Designing a nanobody against an Xcc1710-like protein

The target is the Xcc1710-like domain-containing protein from Gammaproteobacteria bacterium SG8_31.

Target sequence: MTLDQPSNVNLITAVSPGEIRVGERVIRTSVIIGTRDIIPDWPVASMQRIDETDIAPVLELEPEILLLGSGRQLVFPRQEIYGQVLGRNVGLEVMDTAAACRTFNILAAEGRRVAAALILD

Starting nanobody, numbered sequentially rather than by an antibody scheme: QVQLQESGGGLVQAGGSLRLSCAASGNISIILLSGWYRQAPGKEREFVASILIFGSTNYADSVKGRFTISRDNAKNTVYLQMNSLKPEDTAVYYCAVIDAQGLGFGGEPDYWGQGTQVTVSS

Here is the predicted structure of the unmutated complex.
């Protein structure tokens, strides 16, 4: 046994067009995934339209690191988002959604409090 | 396609320091995460430290305050500065990366180095 994972720790098992799988659960919307939380129906369809109110529920999970998945292509958010997240002493990492999912799994296995806010476009 | 080569291991007295390096070569795309892991004989491999593409760092509790991970993107090299070494730090140290073009979702890095031995004598 190489890793002893708690039974309620989320593992993102697949990402494809229009779909993210977490364990056996299938999600077809943008989604916030913490180590033990799934907040579906995140109302963000693109990085260009994200604002501070969209980020607030992610920060309520109190992560140490926020992975922001921008969809099929890498897109950086506006500077206000960086200020909001870094101002809460939370690391911010921006990548495309598939990369964010794979990085989430590794950080969660490393025992970090990580949240992935994932745009599904 | 990506090859990782660790260096800087060796024998050191307790309380001493070592600096490990991990140089990446081959068909390198964007590296999202670089990490150090270690495995002592008869034990499971354990996480030591990682650094993400935009600078977030993570450390195992056992090394916080003693070890520092850093990266030189121009050299495609990640470092682990190990200070105040203890006999319990004795292990083979491996570097590993997540590549932006990787496809795996199993919670493991895409590429691993071959490892470098660190031995801390009392």
């Amino acid at each position: 046994m190489t890793l002893d994972q708690p039974s309620n720790v989320n593992l993102i098992t697949a990402v494809s067009p229009g779909e993210i799988r977490v364990g056996e659960r299938v999600i077809r919307t943008s989604v916030i995934i913490g180590t033990r939380d799934i907040i579906p129906d995140w109302p963000v369809a693109s990085m260009q339209r994200i604002d501070e109110t969209d980020i607030a529920p992610v920060l309520e999970l109190e992560p140490e690191i926020l992975l922001l998945g921008s969809g099929r292509q890498l897109v950086f958010p506006r500077q206000e988002i960086y200020g909001q997240v870094l101002g809460r002493n939370v690391g911010l990492e921006v990548m495309d959604t598939a990369a964010a999912c794979r990085t989430f799994n590794i950080l969660a296995a490393e025992g970090r409090r990580v949240a992935a806010a994932l745009i599904l476009d | 396609q990506v090859q990782l080569q660790e260096s800087g291991g060796g024998l050191v007295q307790a309380g001493g320091s070592l600096r490990l390096s991990c140089a990446a070569s081959g068909n390198i795309s964007i590296i999202l995460l670089s990490g150090w892991y270690r495995q002592a004989p008869g034990k499971e491999r354990e996480f030591v430290a990682s650094i993400l593409i935009f600078g977030s760092t993570n450390y195992a509790d056992s090394v916080k305050g003693r070890f520092t991970i850093s990266r030189d993107n121009a050299k495609n090299t990640v470092y682990l500065q190990m200070n105040s070494l203890k006999p319990e730090d004795t292990a083979v140290y491996y570097c590993a990366v997540i590549d932006a073009q990787g496809l795996g979702f199993g919670g493991e890095p895409d590429y691993w180095g071959q490892g470098t031995q660190v031995t801390v004598s009392s």

Nothing here is measured in a lab: the structures are predicted, and each outcome reflects how a model scores the interface.

1. The first design is S56R/N58Y, in CDR2. S56 hydrogen-bonds to target E93 and rests on target I65, while N58 hydrogen-bonds to target R112. Predicted binding is greatly reduced, and the starting nanobody remains the incumbent. The model cannot place the variant reliably. Side chains this large may not fit here, but the two mutations cannot be judged separately.

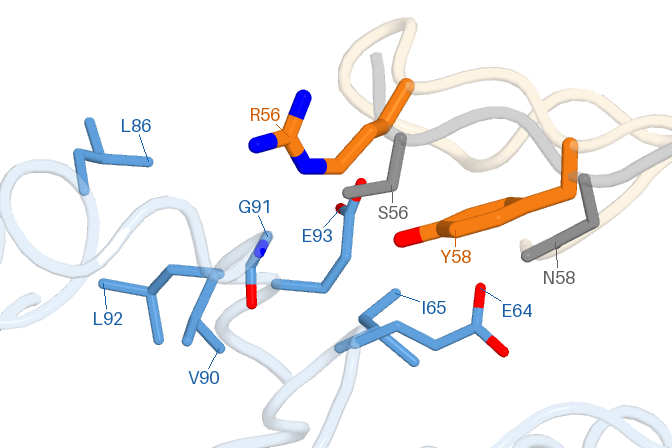
S56R/N58Y near target I65, L92 and E93, with old side chains in gray, new ones in orange and target residues in blue. Only one of the repeated predictions is pictured each time, with dashes for its possible hydrogen bonds; some don't hold up in repeat predictions, and the text doesn't count them.

2. L33I/G102S changes a CDR1 leucine lying against target I106 and L107, and a CDR3 glycine whose backbone bonds to target R102. It ranks far worse and is dropped. S102 keeps the backbone bond, but I33 trades target L107 for T103, and framework Y37 loses its hydrogen bond to target E110. The beta-branched isoleucine may suit this helix poorly, or the loop may need glycine's flexibility.

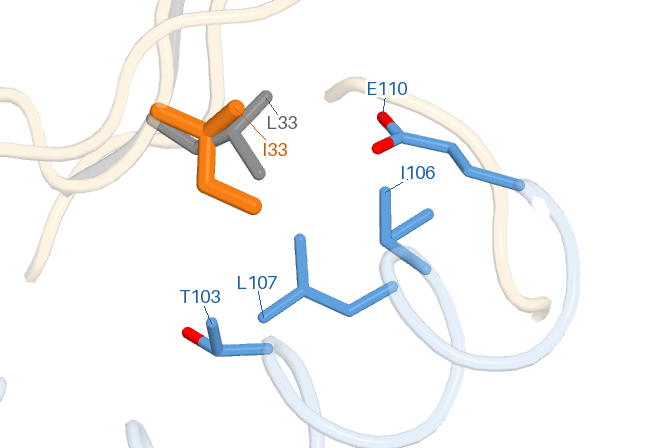
L33I beside target T103, I106, L107 and E110.

3. L52N replaces the CDR2 leucine that touches target E93 and L107. The result is a large predicted loss, so leucine stays. No dependable binding mode emerges, probably because a polar amide is a poor substitute for a hydrophobic side chain bridging a target strand and helix.

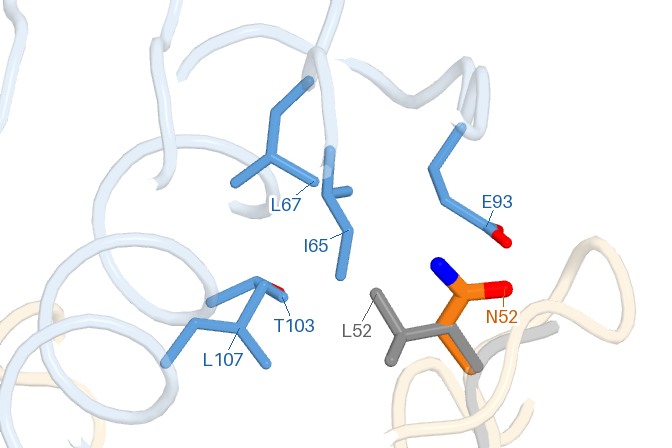
L52N overlaid on the incumbent's pose, near target I65, E93 and L107.

4. Next is L32F/I98Q/G107F. In CDR1, L32 contacts target M95 and A99; in CDR3, I98 contacts target I106, and G107 only grazes target N105 and I106. Predicted binding is improved, making this the incumbent. F32 and Q98 keep the same partners, whereas F107 reaches target Q5, P6, L11, N105 and A109. Elsewhere, binder N58 gains a hydrogen bond to target E110 as binder Y37 loses one, and binder D110 gives up its salt bridge to target R102. The surface newly covered by F107 is a plausible cause, though no mutation is isolated.

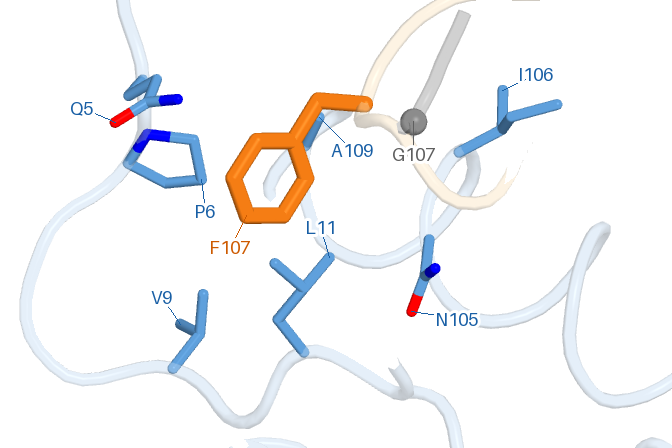
G107F with target Q5, P6, L11, N105 and A109.

5. L33Y/Q101E alters the leucine on target I106 and L107, plus a CDR3 glutamine with no stable contact. This design is superior by the score, and both mutations carry forward. Y33 retains those hydrophobic contacts and adds a hydrogen bond to target E110, while E101 finds no lasting partner. Tyrosine is the likelier contributor, offering a ring to the helix and a hydroxyl to the carboxylate.

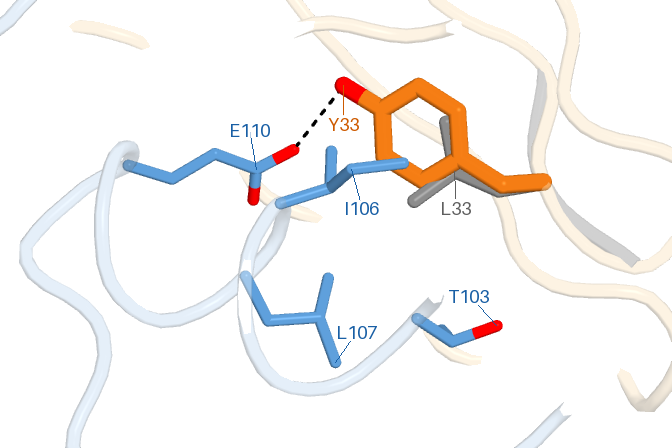
L33Y beside target I106, L107 and E110.

6. F107Y adds a hydroxyl to the CDR3 ring that sits on target P6, L11, N105 and A109. Predicted binding is essentially unchanged, and phenylalanine is retained. Y107 meets the same residues, suggesting that the ring does the work.

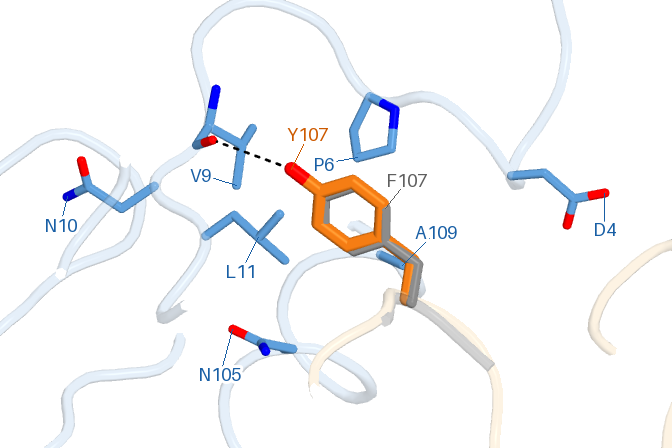
F107Y among target P6, L11, N105 and A109.

7. E108M replaces a CDR3 glutamate that touches target L3 and hydrogen-bonds to its backbone. The design ranks level with the incumbent and is not adopted. M108 still touches target L3 without the bond, which seems dispensable or offset by hydrophobic contact.

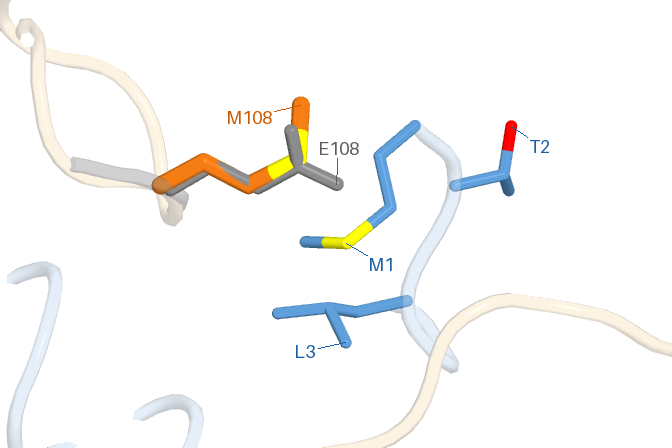
E108M next to target M1, T2 and L3.

8. In L52S/G104Y/G106N, the outgoing leucine contacts target I65, E93 and L107. In CDR3, G104 skims target R102, and G106 skims target N105 and I106. The variant is far inferior by the score and is discarded. It has no trustworthy pose. As with L52N, a polar residue at binder position 52 could explain this, although replacing the glycines may also distort CDR3.

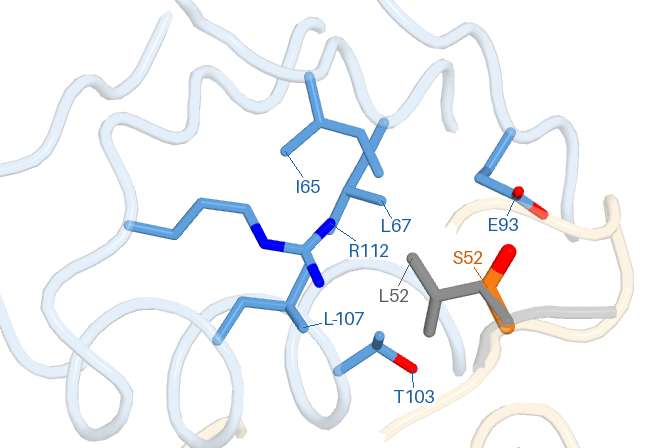
L52S overlaid on the incumbent's pose, near target I65, L67, E93 and L107.

9. S56E changes the CDR2 serine that bonds to target E93 through both backbone and side chain. There is no clear predicted gain or loss, so serine stays. E56 keeps the backbone bond and reaches target I65 and G91, while binder L52 loses touch with target I65. The added contact may offset the missing hydroxyl and the nearby like charge.

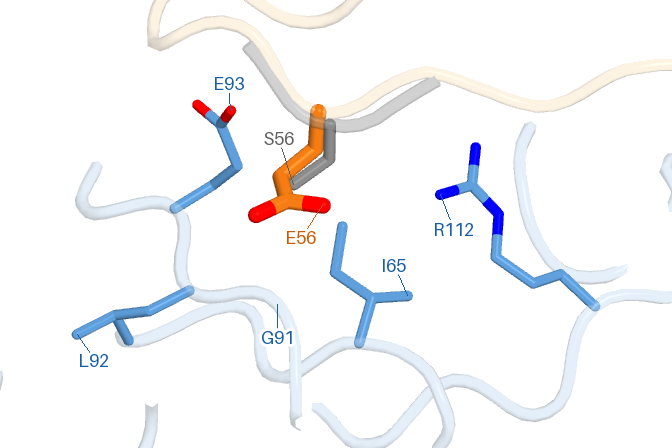
S56E with target I65, G91, E93 and R112.

10. F32L/Q98I/F107G reverses design 4's mutations in the current background. F32 lies on target M95 and A99, Q98 on target I106, and F107 on target P6, L11, N105 and A109. Predicted binding is reduced, and the incumbent stands. L32 keeps the same partners and I98 adds target R102, but G107 hardly reaches the surface. This again suggests that the ring at binder position 107 matters, without isolating it.

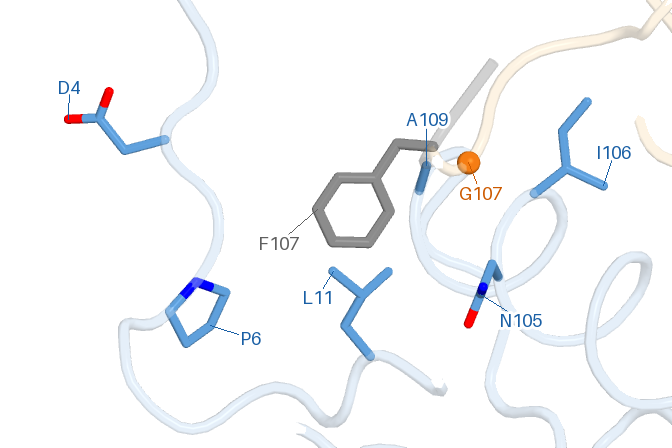
F107G near target P6, L11, N105 and A109.

11. Y33W/S50D/F105Y spans all three CDRs. Y33 and S50 both hydrogen-bond to target E110, while F105 covers target I12 through V15 and R102. The design ranks much worse and is set aside. With no reliable complex to inspect, one guess is that D50 repels target E110 just as the Y33 hydroxyl disappears. A poor fit of W33 or Y105 is also possible.

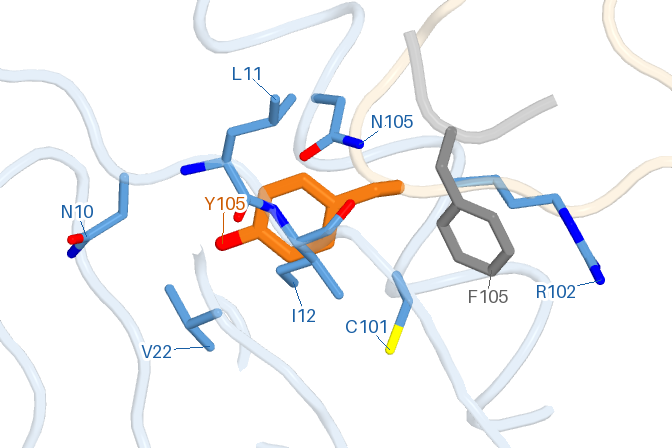
F105Y overlaid on the incumbent's pose, near target I12, C101, R102 and N105.

12. I53F/N58L/G106L comes next. In CDR2, I53 brushes target E93, and N58 bonds to target E110 and touches target R112; G106 lightly meets target N105 and I106. Predicted binding is about the same, and none of these is kept. F53 makes a backbone bond to target E93, L58 trades its hydrogen bond for contact with target E64 and I65, and L106 remains peripheral. Gains and losses may cancel.

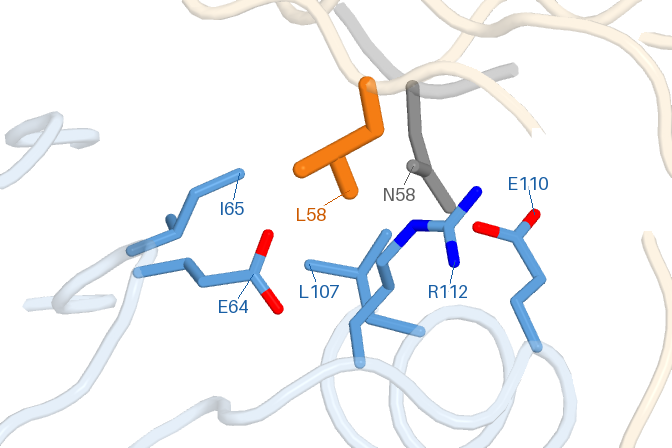
N58L among target E64, I65, E110 and R112.

13. F105E/P109T replaces the ring on target I12 through V15 and R102, along with a CDR3 proline on target I106. A large predicted loss leaves the incumbent in place. Neither new residue holds a contact, the nanobody shifts, and binder G55 and S56 each lose a hydrogen bond to target E93. A carboxylate probably cannot replace the ring on this largely nonpolar patch, and the proline may help shape the loop.

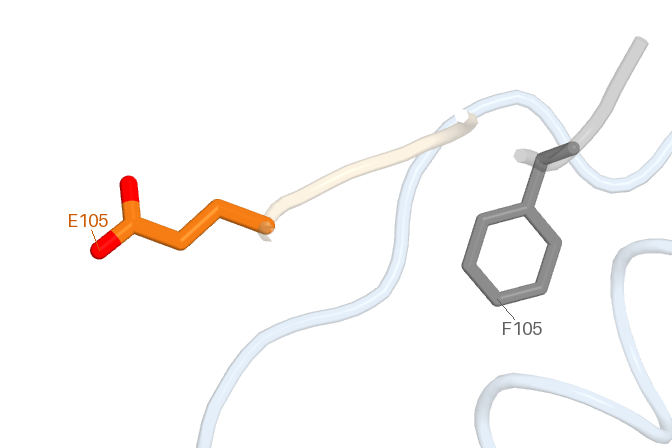
F105E, with the incumbent overlaid on the variant's pose.

14. G104D puts an acid in place of a CDR3 glycine that only grazes target R102. The ranking hardly moves, and glycine is kept. D104 forms no salt bridge with that arginine, so it apparently sits too peripherally for its charge to help.

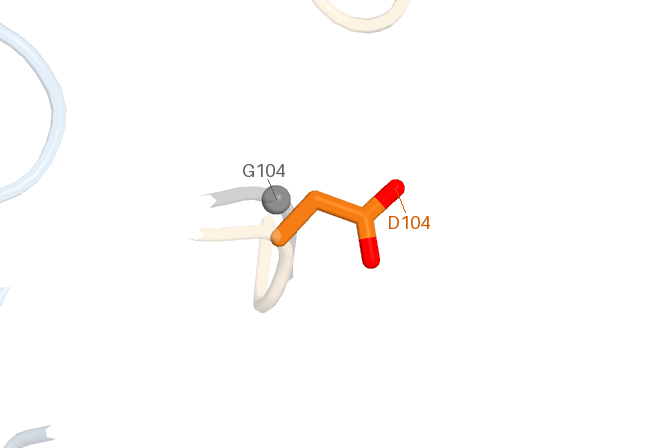
Close-up of G104D in the binder.

15. F32E/G102Y/F105V changes the ring on target M95 and A99, the glycine bonded to target R102, and the ring over target I12 through V15. Predicted binding is sharply reduced, so the design is rejected. E32 gains a salt bridge to target R102 but loses target M95, Y102 keeps the backbone bond, and V105 reaches only target T13. Lost hydrophobic contact likely outweighs the new ion pair, although a cost from replacing the glycine cannot be excluded.

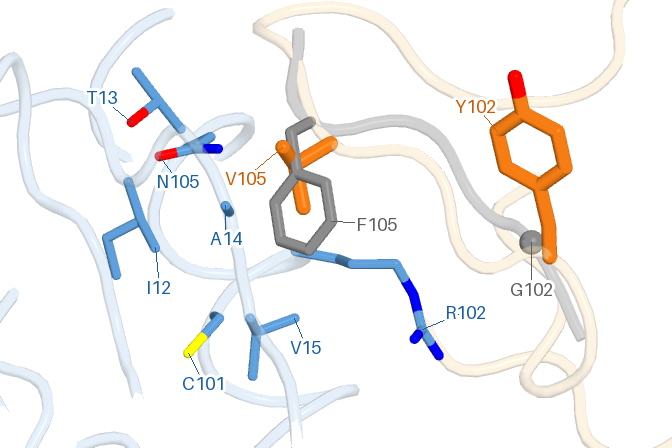
F105V and G102Y with target I12 through V15, R102 and N105.

16. S34T adds a methyl group to a CDR1 serine with no persistent target contact. It ranks better and becomes the incumbent. T34 has no persistent contact either, so the contacts do not explain the gain. It may help position the neighboring binder residues F32 and Y33.

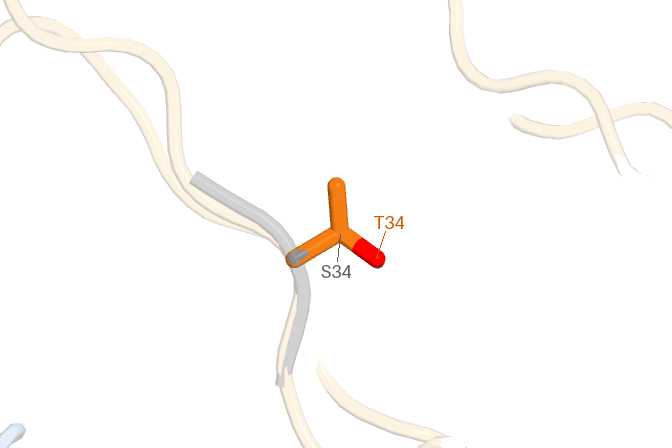
Close-up of S34T in the binder.

The best design overall is design 16, which carries L32F/L33Y/S34T/I98Q/Q101E/G107F. It ranks far better than the start, and its interface is predicted with confidence.

Final sequence: QVQLQESGGGLVQAGGSLRLSCAASGNISIIFYTGWYRQAPGKEREFVASILIFGSTNYADSVKGRFTISRDNAKNTVYLQMNSLKPEDTAVYYCAVQDAEGLGFGFEPDYWGQGTQVTVSS

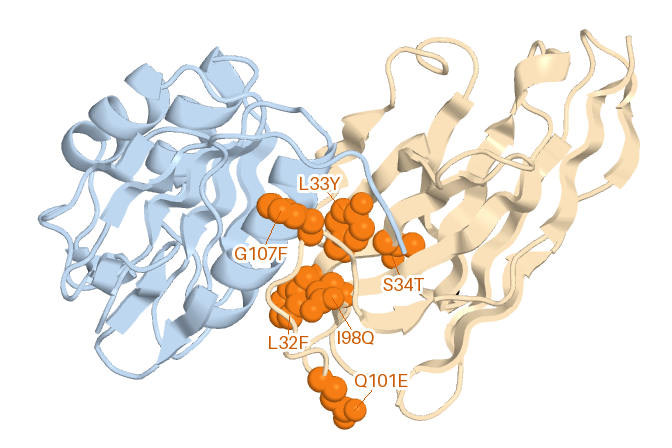
The whole final complex, with the target in pale blue, the binder in pale orange and side chains that differ from the start as orange spheres.

The predictions favor a binder that covers the target helix from A99 to E110 and its flanking surfaces with hydrophobic side chains. On the binder, that means leucine at 52 against target I65 and L107, phenylalanine at 105 over target I12 through V15, phenylalanine or tyrosine at 107 by target L11 and A109, and a nonpolar residue at 32 on target M95. The favored polar contacts run from binder Y33 and S50 to target E110, and through backbone hydrogen bonds between CDR2 and target E93. Threonine is preferred over serine at binder position 34, while positions 56, 104 and 108 tolerate some change.

The clearest thing to avoid is a polar residue at binder position 52. The predictions also disfavor designs with a small or charged residue at 105, glycine at 107, an acid at 32 or 50, a replacement for glycine at 102, or the S56R/N58Y pair, although that evidence comes only from combined mutations.